A binder for this bacterial nucleotidyltransferase must engage a patch of helices and loops where charged side chains and exposed backbone lie among small nonpolar groups. Water already satisfies the polar atoms, so the chemical problem is to offer them equally good partners while fitting the surface.

Target sequence: MFSREHHNLVKTVLESIDSELFRDAGCYFGGGTAIALRFGEFRESVDIDFLISNAAGYRTLRELIRSSGFDALTERPVRVAREPVTDHYGIRTVLDVDGVGIKFEIVSEGRISFDIPGQDDAVCGVSTLSLLDMAASKLLANSDRWADTSVFSRDLIDLAMMEPSGTLMDAAVSKSEEAYGSSVTGDLAKAIDYHRENPHRLERCMRELRMDSTPKALLWDRIQRLYR

Starting nanobody (VHH) sequence: QVQLQESGGGLVQPGGSLRLSCAASGFIFRLFKMYWVRQAPEKGLEWVSTIRPITNTTYYADSVKGRFTVSRDNAKNTLYLQMNSLKPEDAAQYYCAKSNGSGSSIELLYRGQGTQVTVSS

Computed backbone of the complex, before any changes:
């Protein structure tokens, strides 16, 4: 049981997914919601993102949806509010849980290959990205959108709230640099410097992400520790 | 057109066993995931078990895990539910069910007429 009501709606969806099918396809729970649920619900996050770097696994999941609908991906009946849309980059739908629409996405990740997660990584019985792959994914996302003010620095903030060790960060940077080269660390530095130069902005981001129980000074300290 | 006909219900004492059957027609049975769902008086429909096509992977609600076994015979287009160690709370109308495609609420699944299971001493 999670403390935030919307996080319990996410739990309901995760428990309805065919966890063995997803694990066997190499399709892992990730994104901001996985981080929020693993790291104390420091912010509200309700969109469900699964990530898959296995091309054959992705084709299998896409074909199941084409032939049998979203029901093929679940172990129990789930209400679907919108027909799944599929393409080369992902599968997107909206699920209805107790009258609440929950965005659900499987993202085809072509930039890095995920390690097989361990049992300690699972969330709600679902295979979930390792800490290394969560951090690497957020480094890539930060490079993609750190300058976009409408995301309220959520990739940087999520990464900071994971409190990655120096060793974990070094490994995640190395993995991300296989995709984007040295721009990964440059983009991370730019994202941190933006908040150093604009000290009121972090408060705005925290408010928009509903981080009401997190002191700003604590978050800023964690962000600065990511600097490379 | 999809037709599902459940049978095998009846009256049984607590701790007893029953085997339900579901005869399916009007679709290619072996290609579809099948469900058992149940409805007790004045209650909503409750998911009981699932069996996937091809792999025959099975799933169970926590309330029946270890006591119920779902199986299928694709040559006979028949779904089964073996119910052991029956409890009074298992008493319900039991339905086999088929999805219509892109996910469905439990209420919208194709179901048969159901078969009544009564558990009393």

All structures and changes in binding described here come from computation, not measurement. Residues are numbered sequentially along each chain rather than by an antibody scheme. Each candidate is made from the working design, the best so far, and compared with it.

Should G103D go into the affinity-maturation round? Yes; it is predicted to boost binding greatly. Gly103, in the binder's CDR3 loop, only grazes target Asp71, Val78 and Val80, whereas aspartate hydrogen-bonds to the Val80 backbone. Binder Ser104 also gains a hydrogen bond to target Asp71, suggesting that the loop seats better. This candidate becomes the working design.

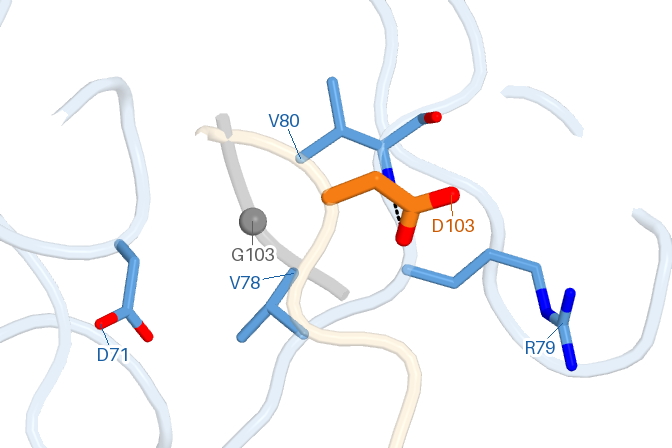
G103D beside target Asp71, Val78, Arg79 and Val80, with the old side chain gray, the new one orange and target residues blue. In every panel, a dashed line is a polar contact in that particular model; the discussion ignores those that don't recur across predictions.

Is G101R+S104Y likely to improve, impair or maintain binding? It is expected to impair it severely. Binder Gly101 makes little contact, but Ser104 hydrogen-bonds to target Asp71 and Val78 and rests against Pro77. The candidate has no reliable modelled placement. Tyrosine may crowd the serine's niche, though either substitution could be responsible.

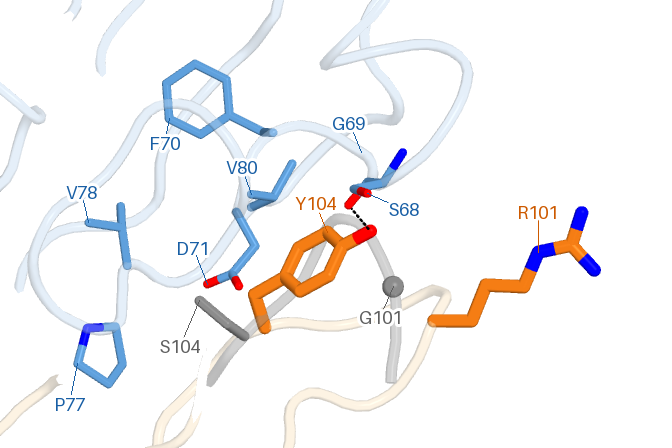
G101R+S104Y with target Ser68, Asp71, Pro77 and Val78.

Plainly, does G101W help or harm binding? It harms it, by prediction. Where glycine scarcely reaches the target, tryptophan lies against Ser68 and Gly69 and hydrogen-bonds to the Ser67 backbone. However, binder Ser102, Asp103 and Ser104 lose hydrogen bonds to target Glu83, Val80 and Asp71 respectively. The large ring may cost its neighbours more than it contributes.

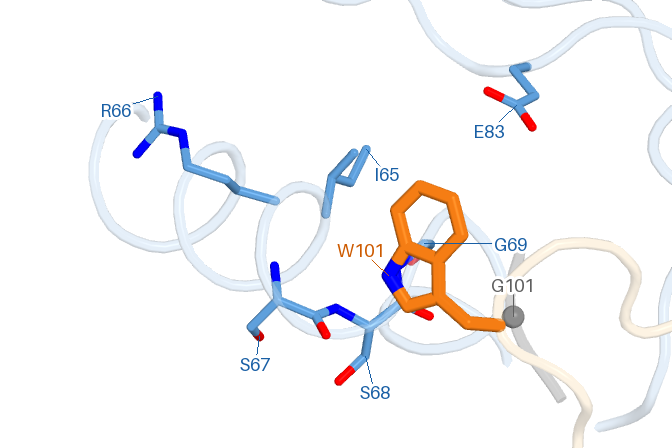
G101W with target Ser67, Ser68, Gly69 and Glu83.

How would binding shift if the binder took on S102G+D103N? It would likely weaken, according to the model. Binder Ser102 hydrogen-bonds to target Glu83 and the Phe70 backbone, and glycine keeps neither bond. Asn103 loses the aspartate's hold on target Val80 and finds no steady partner. The effects of the two substitutions cannot be separated.

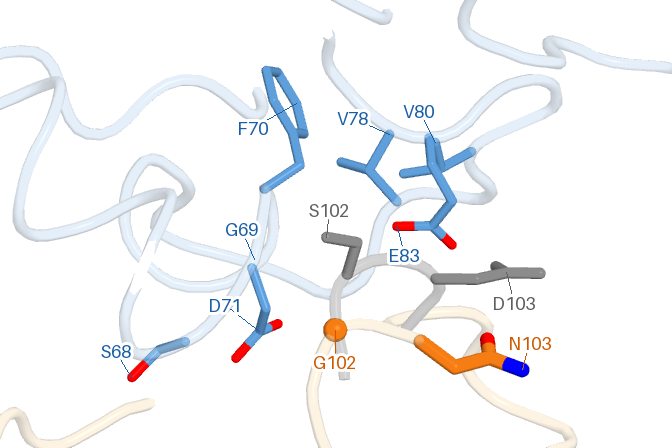
S102G+D103N with target Phe70, Asp71, Val80 and Glu83.

Does D103N+I106L belong in the maturation round? No; it seems to undermine predicted binding. Binder Leu106 meets target Pro77 more fully than isoleucine does, but Asn103 again lacks the bond to the target's Val80 backbone, and binder Ser102 releases target Glu83. Asparagine may be a poor stand-in for aspartate, although it is not tested alone.

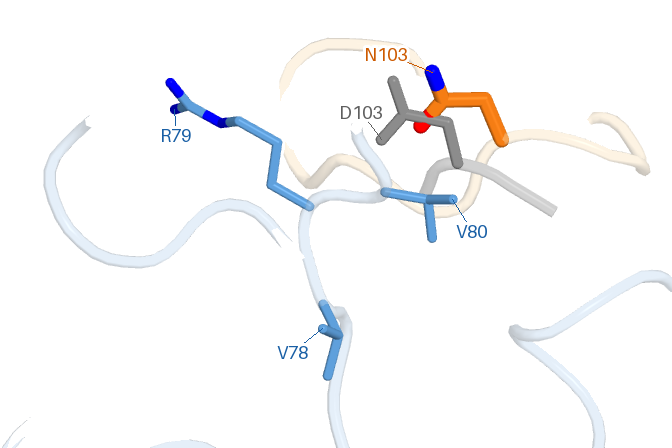
D103N with target Val78, Arg79 and Val80.

Would you estimate that R52Q improves, impairs or maintains binding? The prediction is a severe impairment. In CDR2, Arg52 forms a salt bridge with target Asp18 and hydrogen-bonds to the backbone of Ala72 and Thr74. With glutamine, no dependable pose emerges. A shorter, neutral side chain presumably cannot serve both the acid and the backbone.

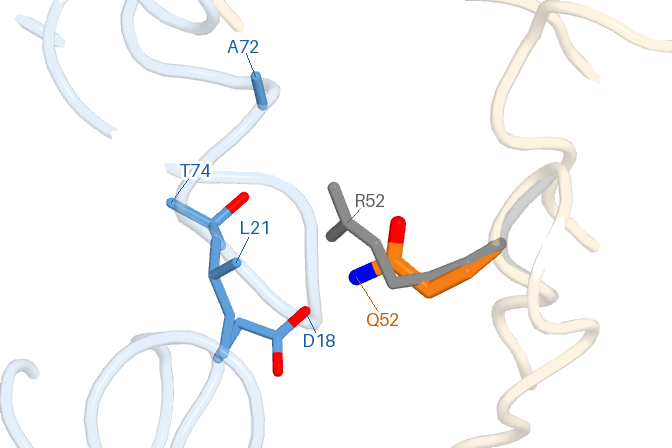
R52Q laid onto the earlier design's pose, with target Asp18, Leu21, Ala72 and Thr74.

Does I106L alone help or harm? It harms predicted binding. Leucine settles against target Pro77, which isoleucine only brushes, while binder Asp103 loses its bond to target Val80. In this version of CDR3, the added packing may come at the expense of loop geometry.

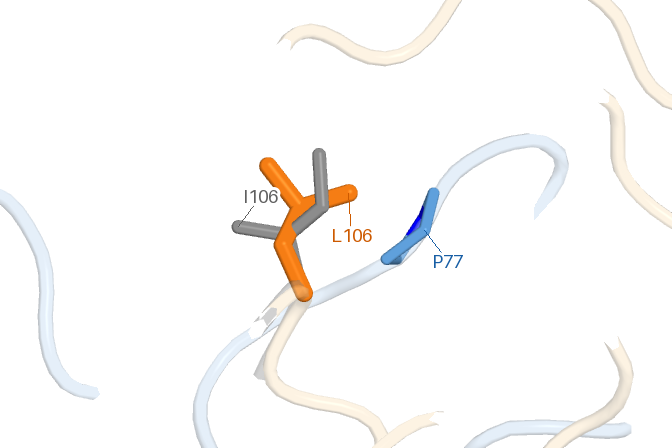
I106L with target Pro77.

Which way would binding move with G101R+S104L? It is expected to weaken sharply, and the complex cannot be modelled with confidence. Leucine lacks the hydroxyl that binder Ser104 offers near target Asp71 and Val78. That fits a need for a small polar residue, but both replacements of Ser104 come with G101R, which could itself be the cause.

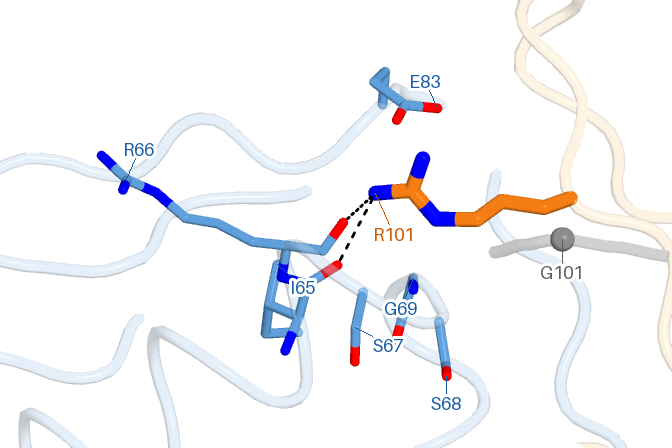
G101R with target Arg66, Ser67, Ser68 and Glu83.

Should T57R+S99A be taken into maturation? Yes; predicted binding improves. Binder Thr57 hardly reaches target Glu20, whereas the longer, positive arginine lies against it and forms a salt bridge. Binder Ala99 gives up serine's hydrogen bond to target Asp71 but stays in contact. The new charge pair is a plausible reason, though neither substitution is isolated. Both join the working design.

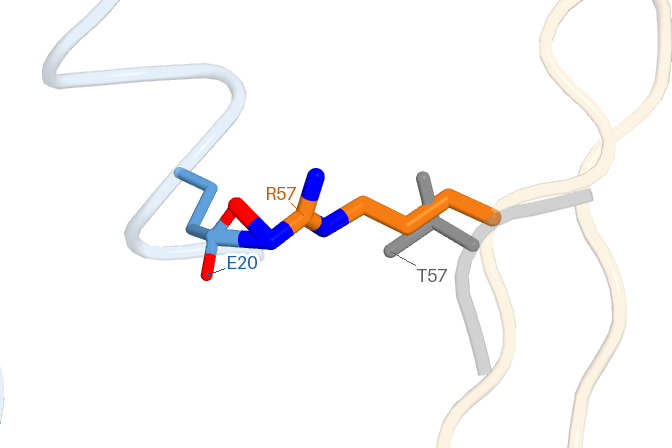
T57R with target Glu20.

Will R52Y+A99N improve, impair or maintain binding? It likely impairs it greatly, the model indicates. Binder Tyr52 hydrogen-bonds to target Asp18 and the Thr74 backbone but loses arginine's salt bridge and its bond to Ala72. Binder Asn99 touches target Asp71 much as alanine does. Together with R52Q, this suggests that the charge at position 52 matters, although A99N may contribute.

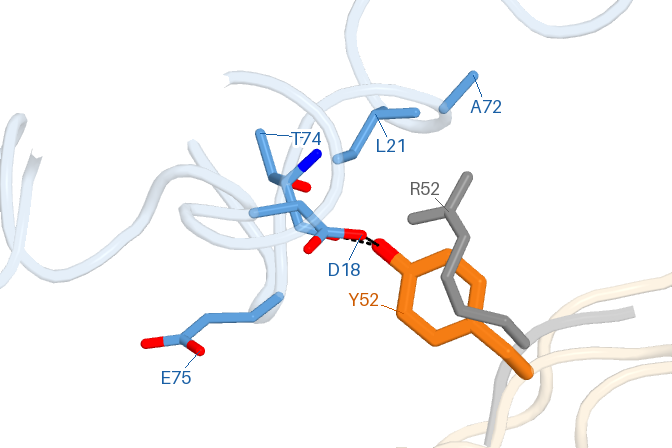
R52Y with target Asp18, Ala72, Thr74 and Glu75.

Put simply, is R57E a help or a harm? A large harm is predicted. The salt bridge from binder Arg57 disappears, and a carboxylate now sits close to target Asp18 and Glu20. Repulsion between like charges is the probable explanation.

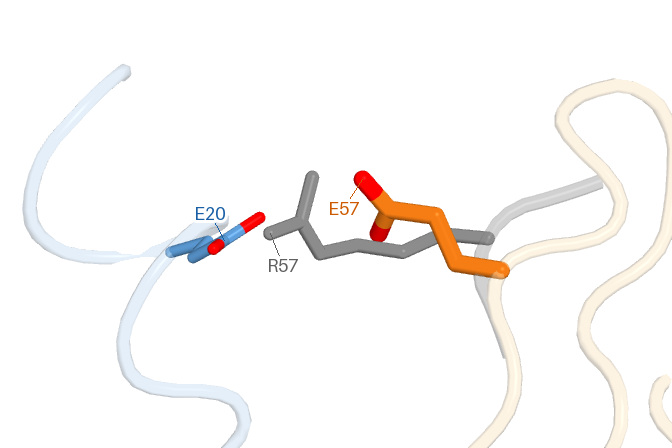
R57E with target Glu20.

How would binding respond to S102G+S105A? In the model it hardly shifts. Binder Gly102 loses serine's bonds to target Phe70 and Glu83, while binder Ala105 stays against target Arg79 but drops a backbone bond to Val78. The link from binder Asp103 to target Val80 also goes. The contacts do not explain why these losses are tolerated, and the working design stays unchanged.

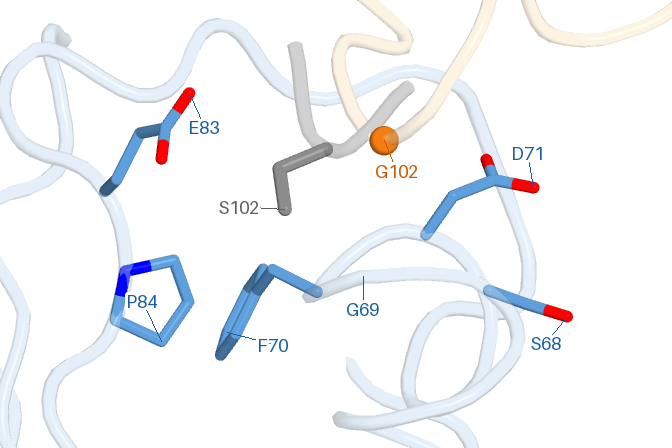
S102G with target Gly69, Phe70 and Glu83.

Is K33Y one for the maturation round? No; it is predicted to undermine binding badly. In CDR1, Lys33 forms a salt bridge with target Asp71 and hydrogen-bonds to Thr74 and to the backbone of both. The tyrosine candidate finds no convincing placement, probably because a neutral ring cannot replace a compact positive group among these oxygens.

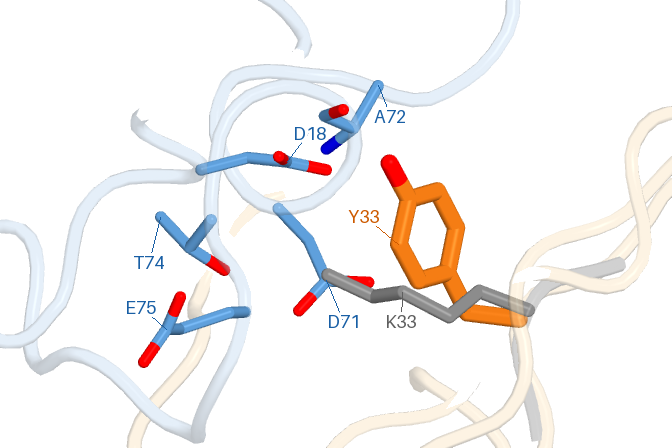
K33Y laid onto the earlier design's pose, with target Asp71, Ala72 and Thr74.

What is your estimate for G101Y: improved, impaired or maintained? Predicted binding is roughly maintained. Unlike glycine, tyrosine covers target Ser67, Ser68 and Gly69 and hydrogen-bonds to the Arg66 backbone. As with tryptophan, binder residues 102 to 104 lose hydrogen bonds, but here the exchange appears about even. The substitution is not carried forward.

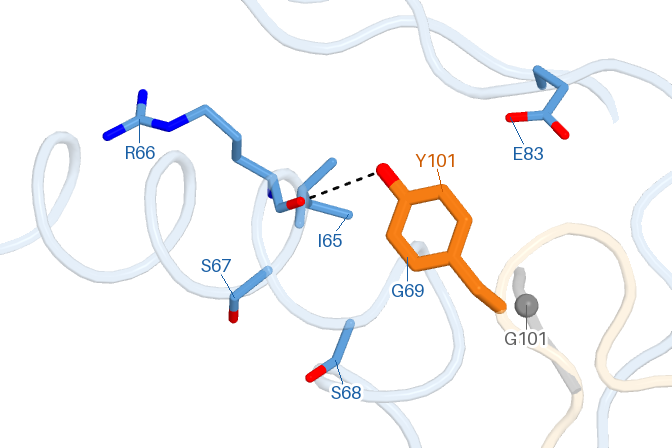
G101Y with target Arg66, Ser67, Ser68 and Gly69.

In plain terms, does S105A+I106L help or harm? It helps predicted binding. Binder Ala105 keeps the contact with target Arg79 without serine's backbone bond to Val78, and binder Leu106 adds packing against target Pro77. This time binder Asp103 retains its bond to target Val80. Alanine may let the loop accommodate leucine, but T57R+S99A has also arrived since I106L was tried alone, so the cause is uncertain. Both substitutions are kept.

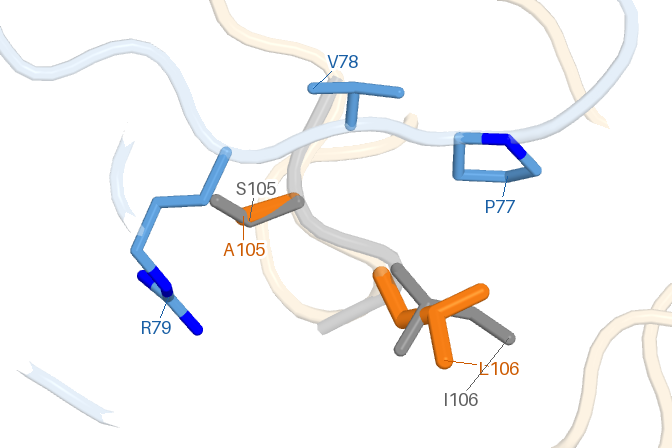
S105A+I106L with target Pro77, Val78 and Arg79.

The best design overall carries T57R+S99A+G103D+S105A+I106L. Its interface is modelled with confidence, and its predicted binding is far better than that of the start.

Final sequence: QVQLQESGGGLVQPGGSLRLSCAASGFIFRLFKMYWVRQAPEKGLEWVSTIRPITNRTYYADSVKGRFTVSRDNAKNTLYLQMNSLKPEDAAQYYCAKANGSDSALELLYRGQGTQVTVSS

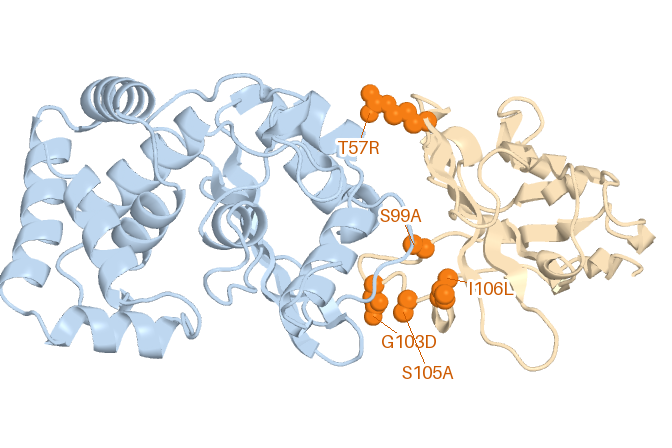
The whole final complex, with the target pale blue, the binder pale orange and side chains that differ from the start as orange spheres.

The predictions favor positive side chains facing this target's acids: binder Lys33 at Asp71, Arg52 at Asp18, and Arg57 at Glu20 and Asp24. Around them, the binder's aromatic Tyr35, Trp47 and Tyr59, never varied here, cover the target stretch from Glu75 to Pro77.

In CDR3, they favor aspartate at 103 toward the target's Val80 backbone and probably a small hydroxyl side chain at 104, while binder Glu107 pairs with target Arg79. Alanines at 99 and 105 and leucine at 106 are supported only in combination, and extra bulk at 101 brings no predicted gain. The things to avoid are neutral replacements at 33 or 52, an acid at 57, and arginine at 101 together with a large residue at 104.